The target is a phosphoesterase from Ruminococcus.

Target sequence: MRIVVFSDTHGNYAAMHKIIKRNGDADLFVFLGDGLSEFRKLKAHYLDNTMICVKGNCDYDKELPESMVYVLPDGKRMFLAHGDKWGVNFSVENIYEKAKEEECQFALFGHTHKRFYEQRGTMMILNPGSAGQPRDGKPPCYAWLDITPMGVIYNYVDL

Starting binder: MSEEAKLKLSQLREQFNLVTEYWRQKYKKAEDKEEKEYLKEQFLQNAQSVKERSGLKEEEDLKELDKLYQEAIKKFEELVKALD

In silico complex, binder last:
């Protein structure tokens, strides 16, 4: 099962479009916020793709969640949050503890505009970086996960 | 080497093994020469990304990390030789 994760596009619709076009075979697209108006256009354009999101600190929407637990077809659970209300600029501890409480195997967050990966016991904690405005001195990027019988693999892709 | 670094290196070894086997399986199924070259590039880029995202900073820890990286490269290269 292939999951494409991107975040913090900040109006860069071209980057969003490129991500979808490159990953037409993905089972799920996860947007972690800060680009909601462009994401809505993207979702309306790509009706055959499954896309979910959480809103970021720059997004304005009363009904979209700031965080969620998404249950995958195999029963694995993902905690999704932009991260701005979880202190991710200082550490991942708060999102880790919430994801652990929710019995998640994944904790996916954004906001920092910096790539992040940590395996903590059975939980993968990952930030895809920024597809629009990276702050880690690296190119704009996104991430993908592949859940396989041999394990979960991840990678970053430069835009 | 700290206990924290030992744990990270153990997890990185597992990740290098997964990356190597993941791309080996895709390479074995490929029949087109251009696809095979693309898959080699994807393996190398993925292995390098694992190395760069380690969070390790001490020189002796980085040497151990490089050994794990080189082992992954060698394993994949052995597959390529067997299949060409």
């Amino acid at each position: 099962m292939r999951i494409v994760v991107f975040s913090d596009t900040h109006g860069n619709y071209a980057a969003m479009h490129k991500i979808i076009k490159r990953n037409g075979d993905a089972d799920l697209f996860v947007f972690l916020g800060d680009g909601l108006s462009e994401f809505r256009k993207l979702k309306a354009h790509y009706l055959d793709n499954t896309m979910i999101c959480v809103k970021g600190n720059c997004d304005y929407d009363k009904e979209l969640p700031e965080s969620m637990v998404y249950v995958l077809p195999d029963g694995k659970r993902m905690f999704l949050a932009h991260g701005d209300k979880w202190g991710v600029n200082f550490s991942v501890e708060n999102i880790y503890e919430k994801a652990k409480e929710e019995e998640c195997q994944f904790a996916l967050f954004g906001h920092t505009h910096k790539r992040f990966y940590e395996q903590r016991g059975t939980m993968m904690i990952l930030n895809p970086g920024s597809a629009g405005q990276p702050r880690d001195g690296k190119p704009p990027c996104y991430a993908w996960l592949d859940i396989t019988p041999m394990g979960v693999i991840y990678n970053y892709v430069d835009l | 080497m700290s206990e924290e670094a030992k744990l990270k290196l153990s997890q990185l070894r597992e990740q290098f093994n997964l990356v190597t086997e993941y791309w080996r399986q895709k390479y074995k199924k490929a029949e087109d020469k251009e696809e095979k070259e693309y898959l080699k590039e994807q393996f190398l880029q993925n292995a390098q990304s694992v190395k760069e995202r380690s969070g390790l900073k001490e020189e002796e820890d980085l040497k151990e990390l490089d050994k794990l990286y080189q082992e992954a490269i060698k394993k994949f290269e052995e597959l390529v030789k067997a299949l060409d």

All structures and binding effects described here are computed predictions, not experimental measurements.

## Mutant 1: L18Q and E21P

In the binder's first helix, Leu18 rests against the target's Met150 and Gly151, and Glu21 also meets Met150. Replacing both is expected to hurt binding badly. The mutant cannot be placed reliably on the target. Glutamine may suit the greasy methionine poorly, and proline tends to break helices, but their effects are not separated.

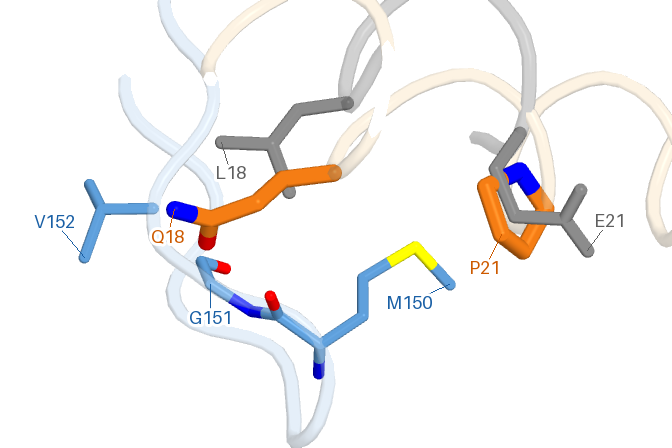
L18Q and E21P on the earlier pose near target Met150 and Gly151, with old side chains gray, new ones orange and target residues blue. Here and below, any dashes link polar atoms that lie close in one sampled model; a bond that most other predictions lack is treated as absent in the text.

## Mutant 2: E21H, Q45I and R53S

Besides Glu21, this mutant changes two residues in the second helix. Gln45 hydrogen-bonds to the target's Asn155 and Tyr156 backbone, while Arg53 lies against target Arg115 and Tyr156. A large loss of binding is expected. No dependable pose emerges, perhaps because isoleucine cannot make those bonds and serine has little reach.

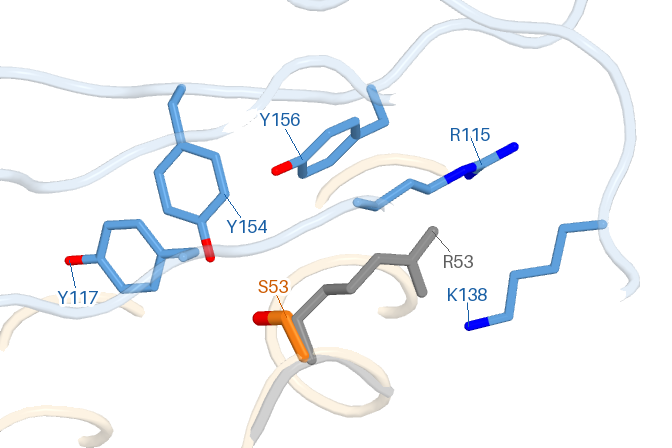
R53S on the earlier pose, near target Arg115, Lys138 and Tyr156.

## Mutant 3: V50I

Val50, in the second helix, only grazes the target's Tyr154. This small enlargement is expected to hurt severely. The binding mode becomes uncertain. There may be no room for another methyl group, though so faint a contact hardly explains the result.

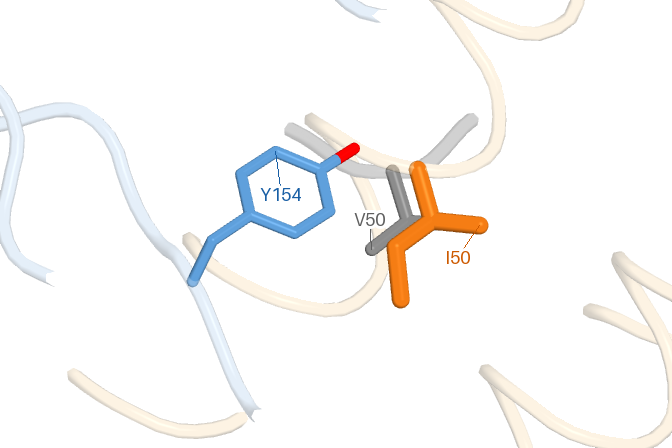
V50I beside target Tyr154.

## Mutant 4: S49N

Neighboring Ser49 just brushes the target's Asn155 and Tyr156. Asparagine here is expected to help greatly, and the mutant becomes the running best.

Asn49 hydrogen-bonds to Asn155 and the Tyr156 backbone, and nestles against Tyr156. Binder Gln45 gives up its bonds to those same partners, while Arg53 gains one to the backbone of target Arg115. An amide both donates and accepts hydrogen bonds, and from position 49 it seems well placed to grip this strand.

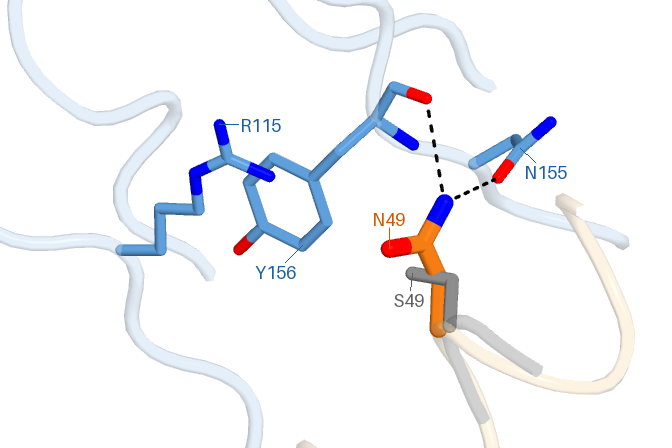
S49N with target Arg115, Asn155 and Tyr156.

## Mutant 5: Q15R, K29A and R53M

In the first helix, Gln15 bonds to the backbone of target Val152 and leans on Tyr154, while Lys29 has no lasting target contact. Arg53 now holds the Arg115 backbone and touches Tyr117 and Tyr156. The three replacements are expected to hurt heavily. With no credible complex to inspect, lost backbone hydrogen bonds are only a plausible cause.

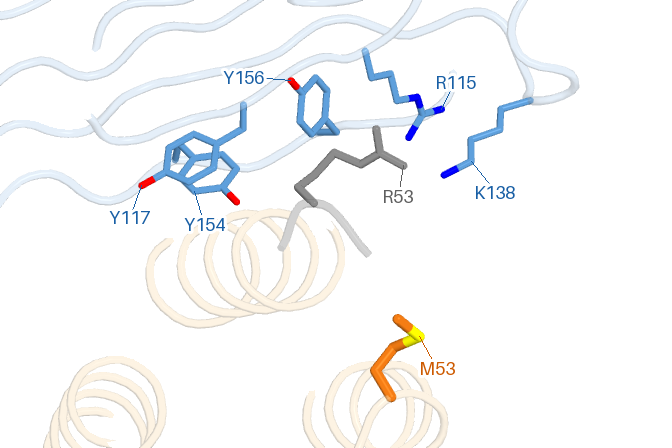
R53M on the earlier pose, near target Arg115, Tyr117 and Tyr156.

## Mutant 6: L18M, N49W and E52P

Leu18 covers the target's Met150, Gly151 and Ile153, Asn49 grips Asn155 and Tyr156, and Glu52 forms a salt bridge with target Lys138. This combination is expected to do great harm. Its placement is unresolved. Tryptophan may crowd the strand, and proline removes the salt bridge and probably distorts the second helix.

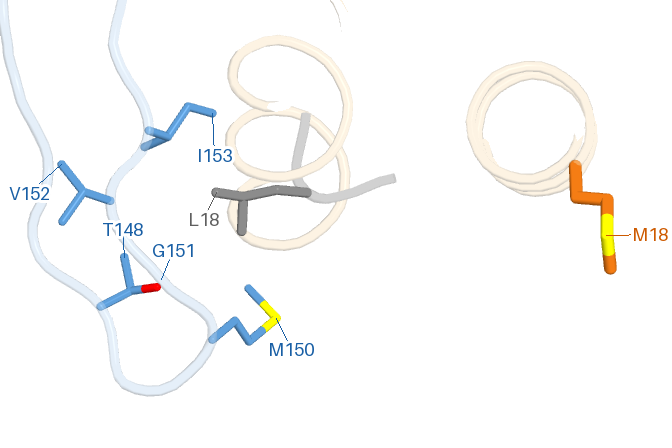
L18M on the earlier pose, near target Met150, Gly151 and Ile153.

## Mutant 7: Q25M, N46R and R53M

Gln25 touches the target's Met150, and Asn46 hydrogen-bonds to its Asn155 and Tyr154 backbone. Changing both, along with Arg53, is expected to hurt sharply. The model finds no convincing fit. Arginine may be too long for the bonds Asn46 makes, though the other replacements could also contribute.

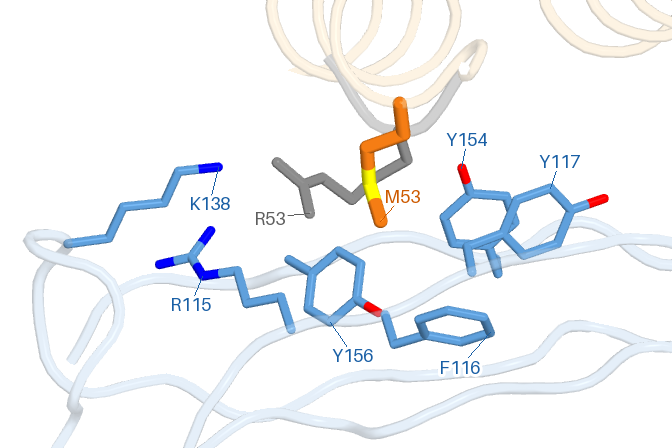
R53M near target Arg115, Tyr117 and Tyr156.

## Mutant 8: Q11N, W23M and R53L

In the first helix, Gln11 meets the target's Gln119 and Trp23 presses against its Trp144. Arg53 still holds the Arg115 backbone. Binding is expected to suffer greatly when all three change. The docking becomes unreliable, possibly through losing the contact between aromatic rings or the hydrogen bond at position 53.

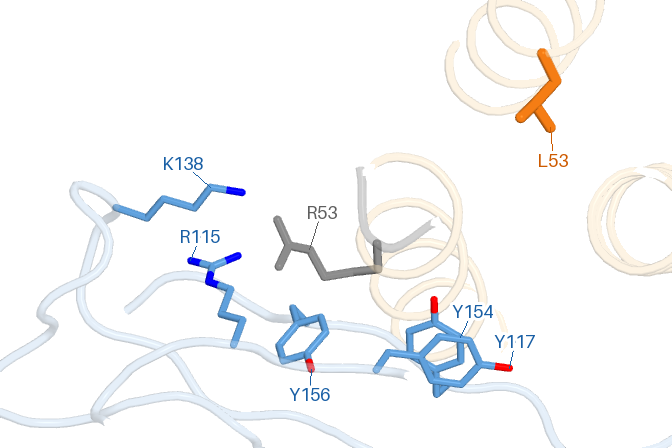
R53L on the earlier pose, near target Arg115, Tyr117 and Tyr156.

## Mutant 9: N49D and R53E

Asn49 and Arg53 both hydrogen-bond to the target's backbone, at Tyr156 and Arg115 respectively. Making them acidic is expected to hurt a great deal.

The binder shifts to a different pose, where Asp49 touches target Val71 and Glu53 pairs with target Arg77 but also nears the like-charged Glu102. Aspartate lacks asparagine's hydrogen-bond donor, which may help explain the move.

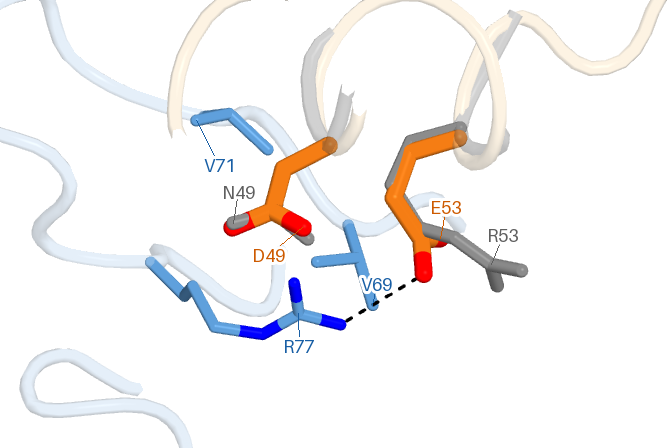
N49D and R53E with the old binder laid onto the new pose, near target Val69, Val71 and Arg77.

## Mutant 10: Q45N and R53Q

Gln45 now only skims the target's Asn155. Arg53, for all its contacts, holds a positive charge close to target Lys138. These replacements are expected to help, giving a new running best.

Asn45 hydrogen-bonds to Asn155, Gln53 lies against Arg115 and Tyr156, and binder Gln11 gains a bond to the backbone of target Gln119. Glutamine probably eases charge repulsion while staying long and polar. The gain comes despite losing the Arg115 backbone bond, so that bond appears dispensable. Neither replacement can be credited alone.

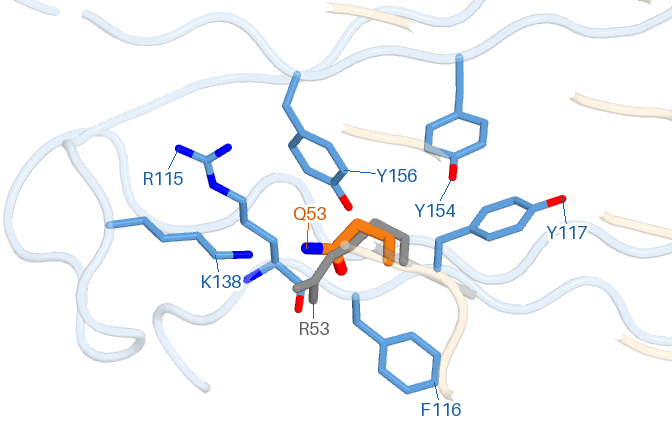
R53Q among target Arg115, Lys138 and Tyr156.

## Mutant 11: E14D, K29A and Q42E

Glu14 and Lys29 do not engage the target, and Gln42 only brushes its Asn155. Binding is expected to stay much the same, so the running best stands. The new residues remain just as peripheral, while binder Asn45 switches its bond from Asn155 to the Tyr156 backbone. K29A therefore seems an unlikely cause of mutant 5's loss.

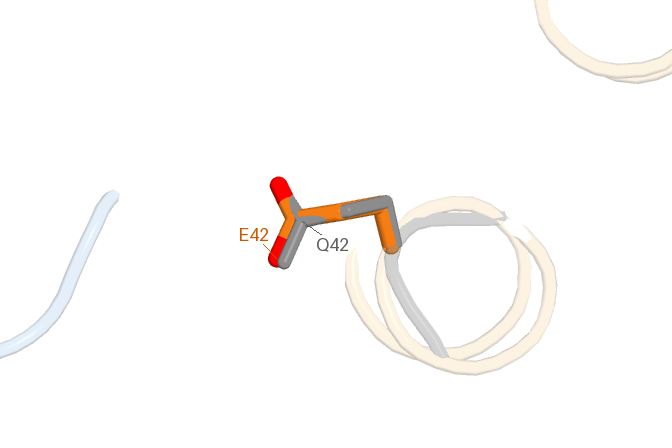
Q42E, with no target residue close enough to draw.

## Mutant 12: K81A

Lys81, in the third helix, makes no persistent contact with the target. Alanine is expected to neither help nor hurt, and is not kept. It also stays clear of the target. Binder Gln11 loses its bond to the Gln119 backbone, apparently at little cost.

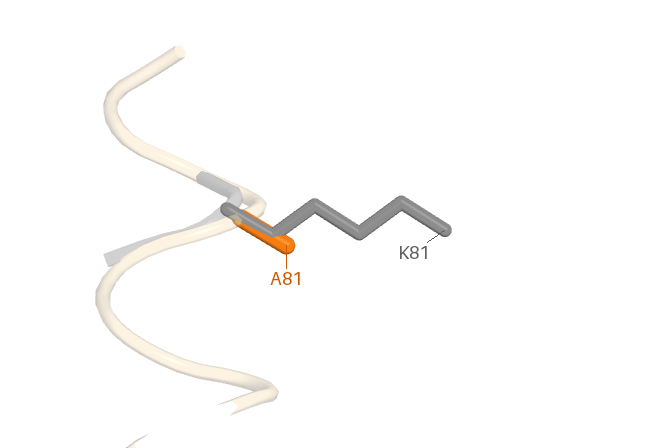
K81A, with no target residue in drawing range.

## Mutant 13: L12A, K28E and Y69F

Leu12 and Lys28 in the first helix and Tyr69 in the third all lack stable target contacts. Together, the replacements are expected to help, and all three enter the running best.

None of the new side chains engages the target. Elsewhere in the binder, Asn45 trades Asn155 for the Tyr156 backbone, Gln53 trades Arg115 for Tyr117, and Val50 leaves Tyr154. The helices may settle differently, but the contacts do not clearly explain the gain.

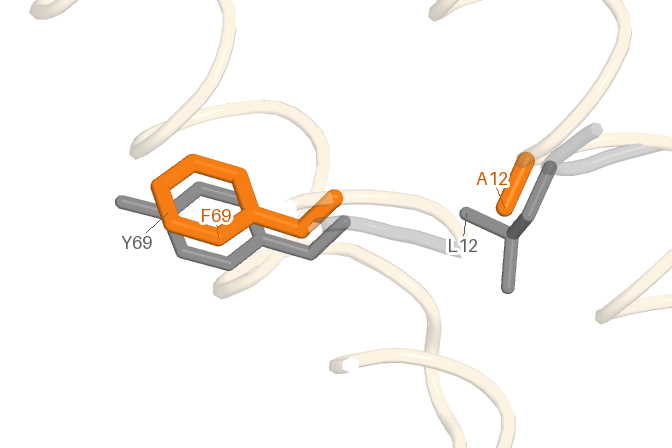
L12A and Y69F, with no target residue near enough to show.

## Mutant 14: Q15Y, I73V and K81A

Gln15 holds the target's Val152 backbone and touches Tyr154, whereas Ile73 and Lys81 in the third helix are off the interface. This set is expected to hurt.

The pose changes, with Tyr15 bonding to target Asp146 and lying against Thr148, Met150 and Ile153. Since K81A alone is neutral, the bulky ring displacing an amide is a likely cause, although I73V is not ruled out.

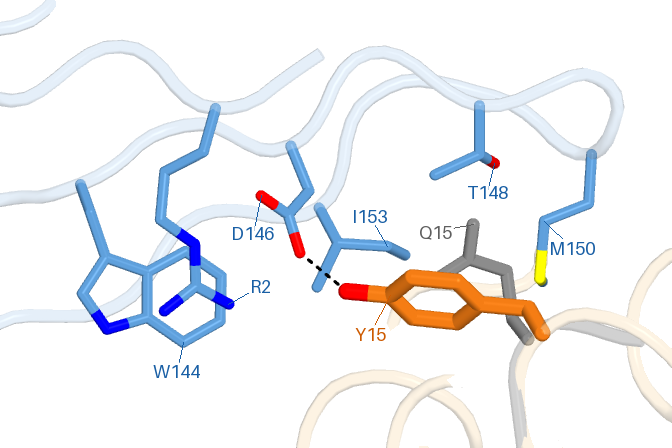
Q15Y with the old binder laid onto the new pose, near target Asp146, Thr148, Met150 and Ile153.

## Mutant 15: N46S

Asn46 bonds to the backbone of target Tyr154 and rests against Asn155. Serine is expected to hurt, and is not adopted. Both Ser46 and binder Asn45 now bond to Asn155, but the Tyr154 link is gone. Serine seems too short to reach that backbone, and the new bonds apparently do not compensate.

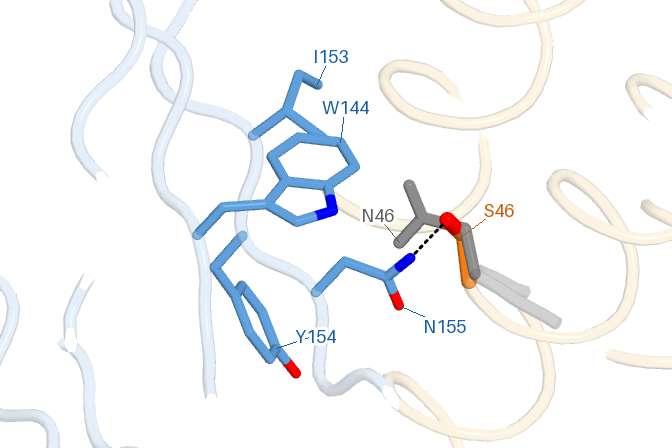
N46S beside target Tyr154 and Asn155.

## Mutant 16: N49R

Asn49 still bonds to the target's Asn155 and Tyr156 backbone. Arginine in its place is expected to hurt drastically. No trustworthy pose remains. Given the results with serine, tryptophan and aspartate, this spot probably needs the size and bonding pattern of a compact, neutral amide.

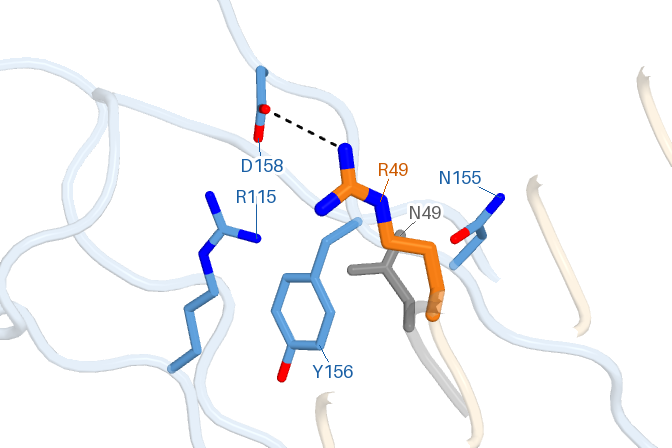
N49R near target Arg115, Asn155 and Tyr156.

## What this target wants

The overall best is mutant 13, which carries L12A, K28E, Q45N, S49N, R53Q and Y69F. It has a confidently modelled interface and is predicted to bind far better than the starting design.

Final binder: MSEEAKLKLSQAREQFNLVTEYWRQKYEKAEDKEEKEYLKEQFLNNAQNVKEQSGLKEEEDLKELDKLFQEAIKKFEELVKALD

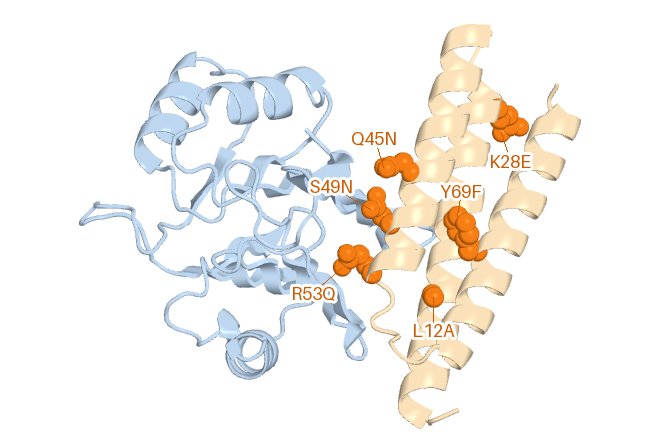
The final complex, with the target pale blue, the binder pale orange and side chains that differ from the start as orange spheres.

The predictions favor neutral amides along the target's strand from Val152 to Tyr156. Single replacements support asparagine at binder positions 49 and 46, which bond to the Tyr156 and Tyr154 backbone. Evidence for binder Gln15, Asn45 and Gln53 comes from combined changes. Near the target's positive Arg115 and Lys138, the favored design has neutral glutamine at position 53 and keeps Glu52 for its salt bridge.

The first helix supplies the nonpolar contacts. Binder Leu18 meets Met150 and Ile153, Trp23 meets Trp144, and Tyr22 lies across Trp144, Thr148 and Ile153 while bonding to Asp146. These hydrophobic and aromatic side chains all remain in the best design, though none is tested alone.

The predictions disfavor arginine at binder position 49, serine at 46 and isoleucine at 50. Less directly, they warn against helix prolines, large rings at 15 or 49, and paired acids at 49 and 53.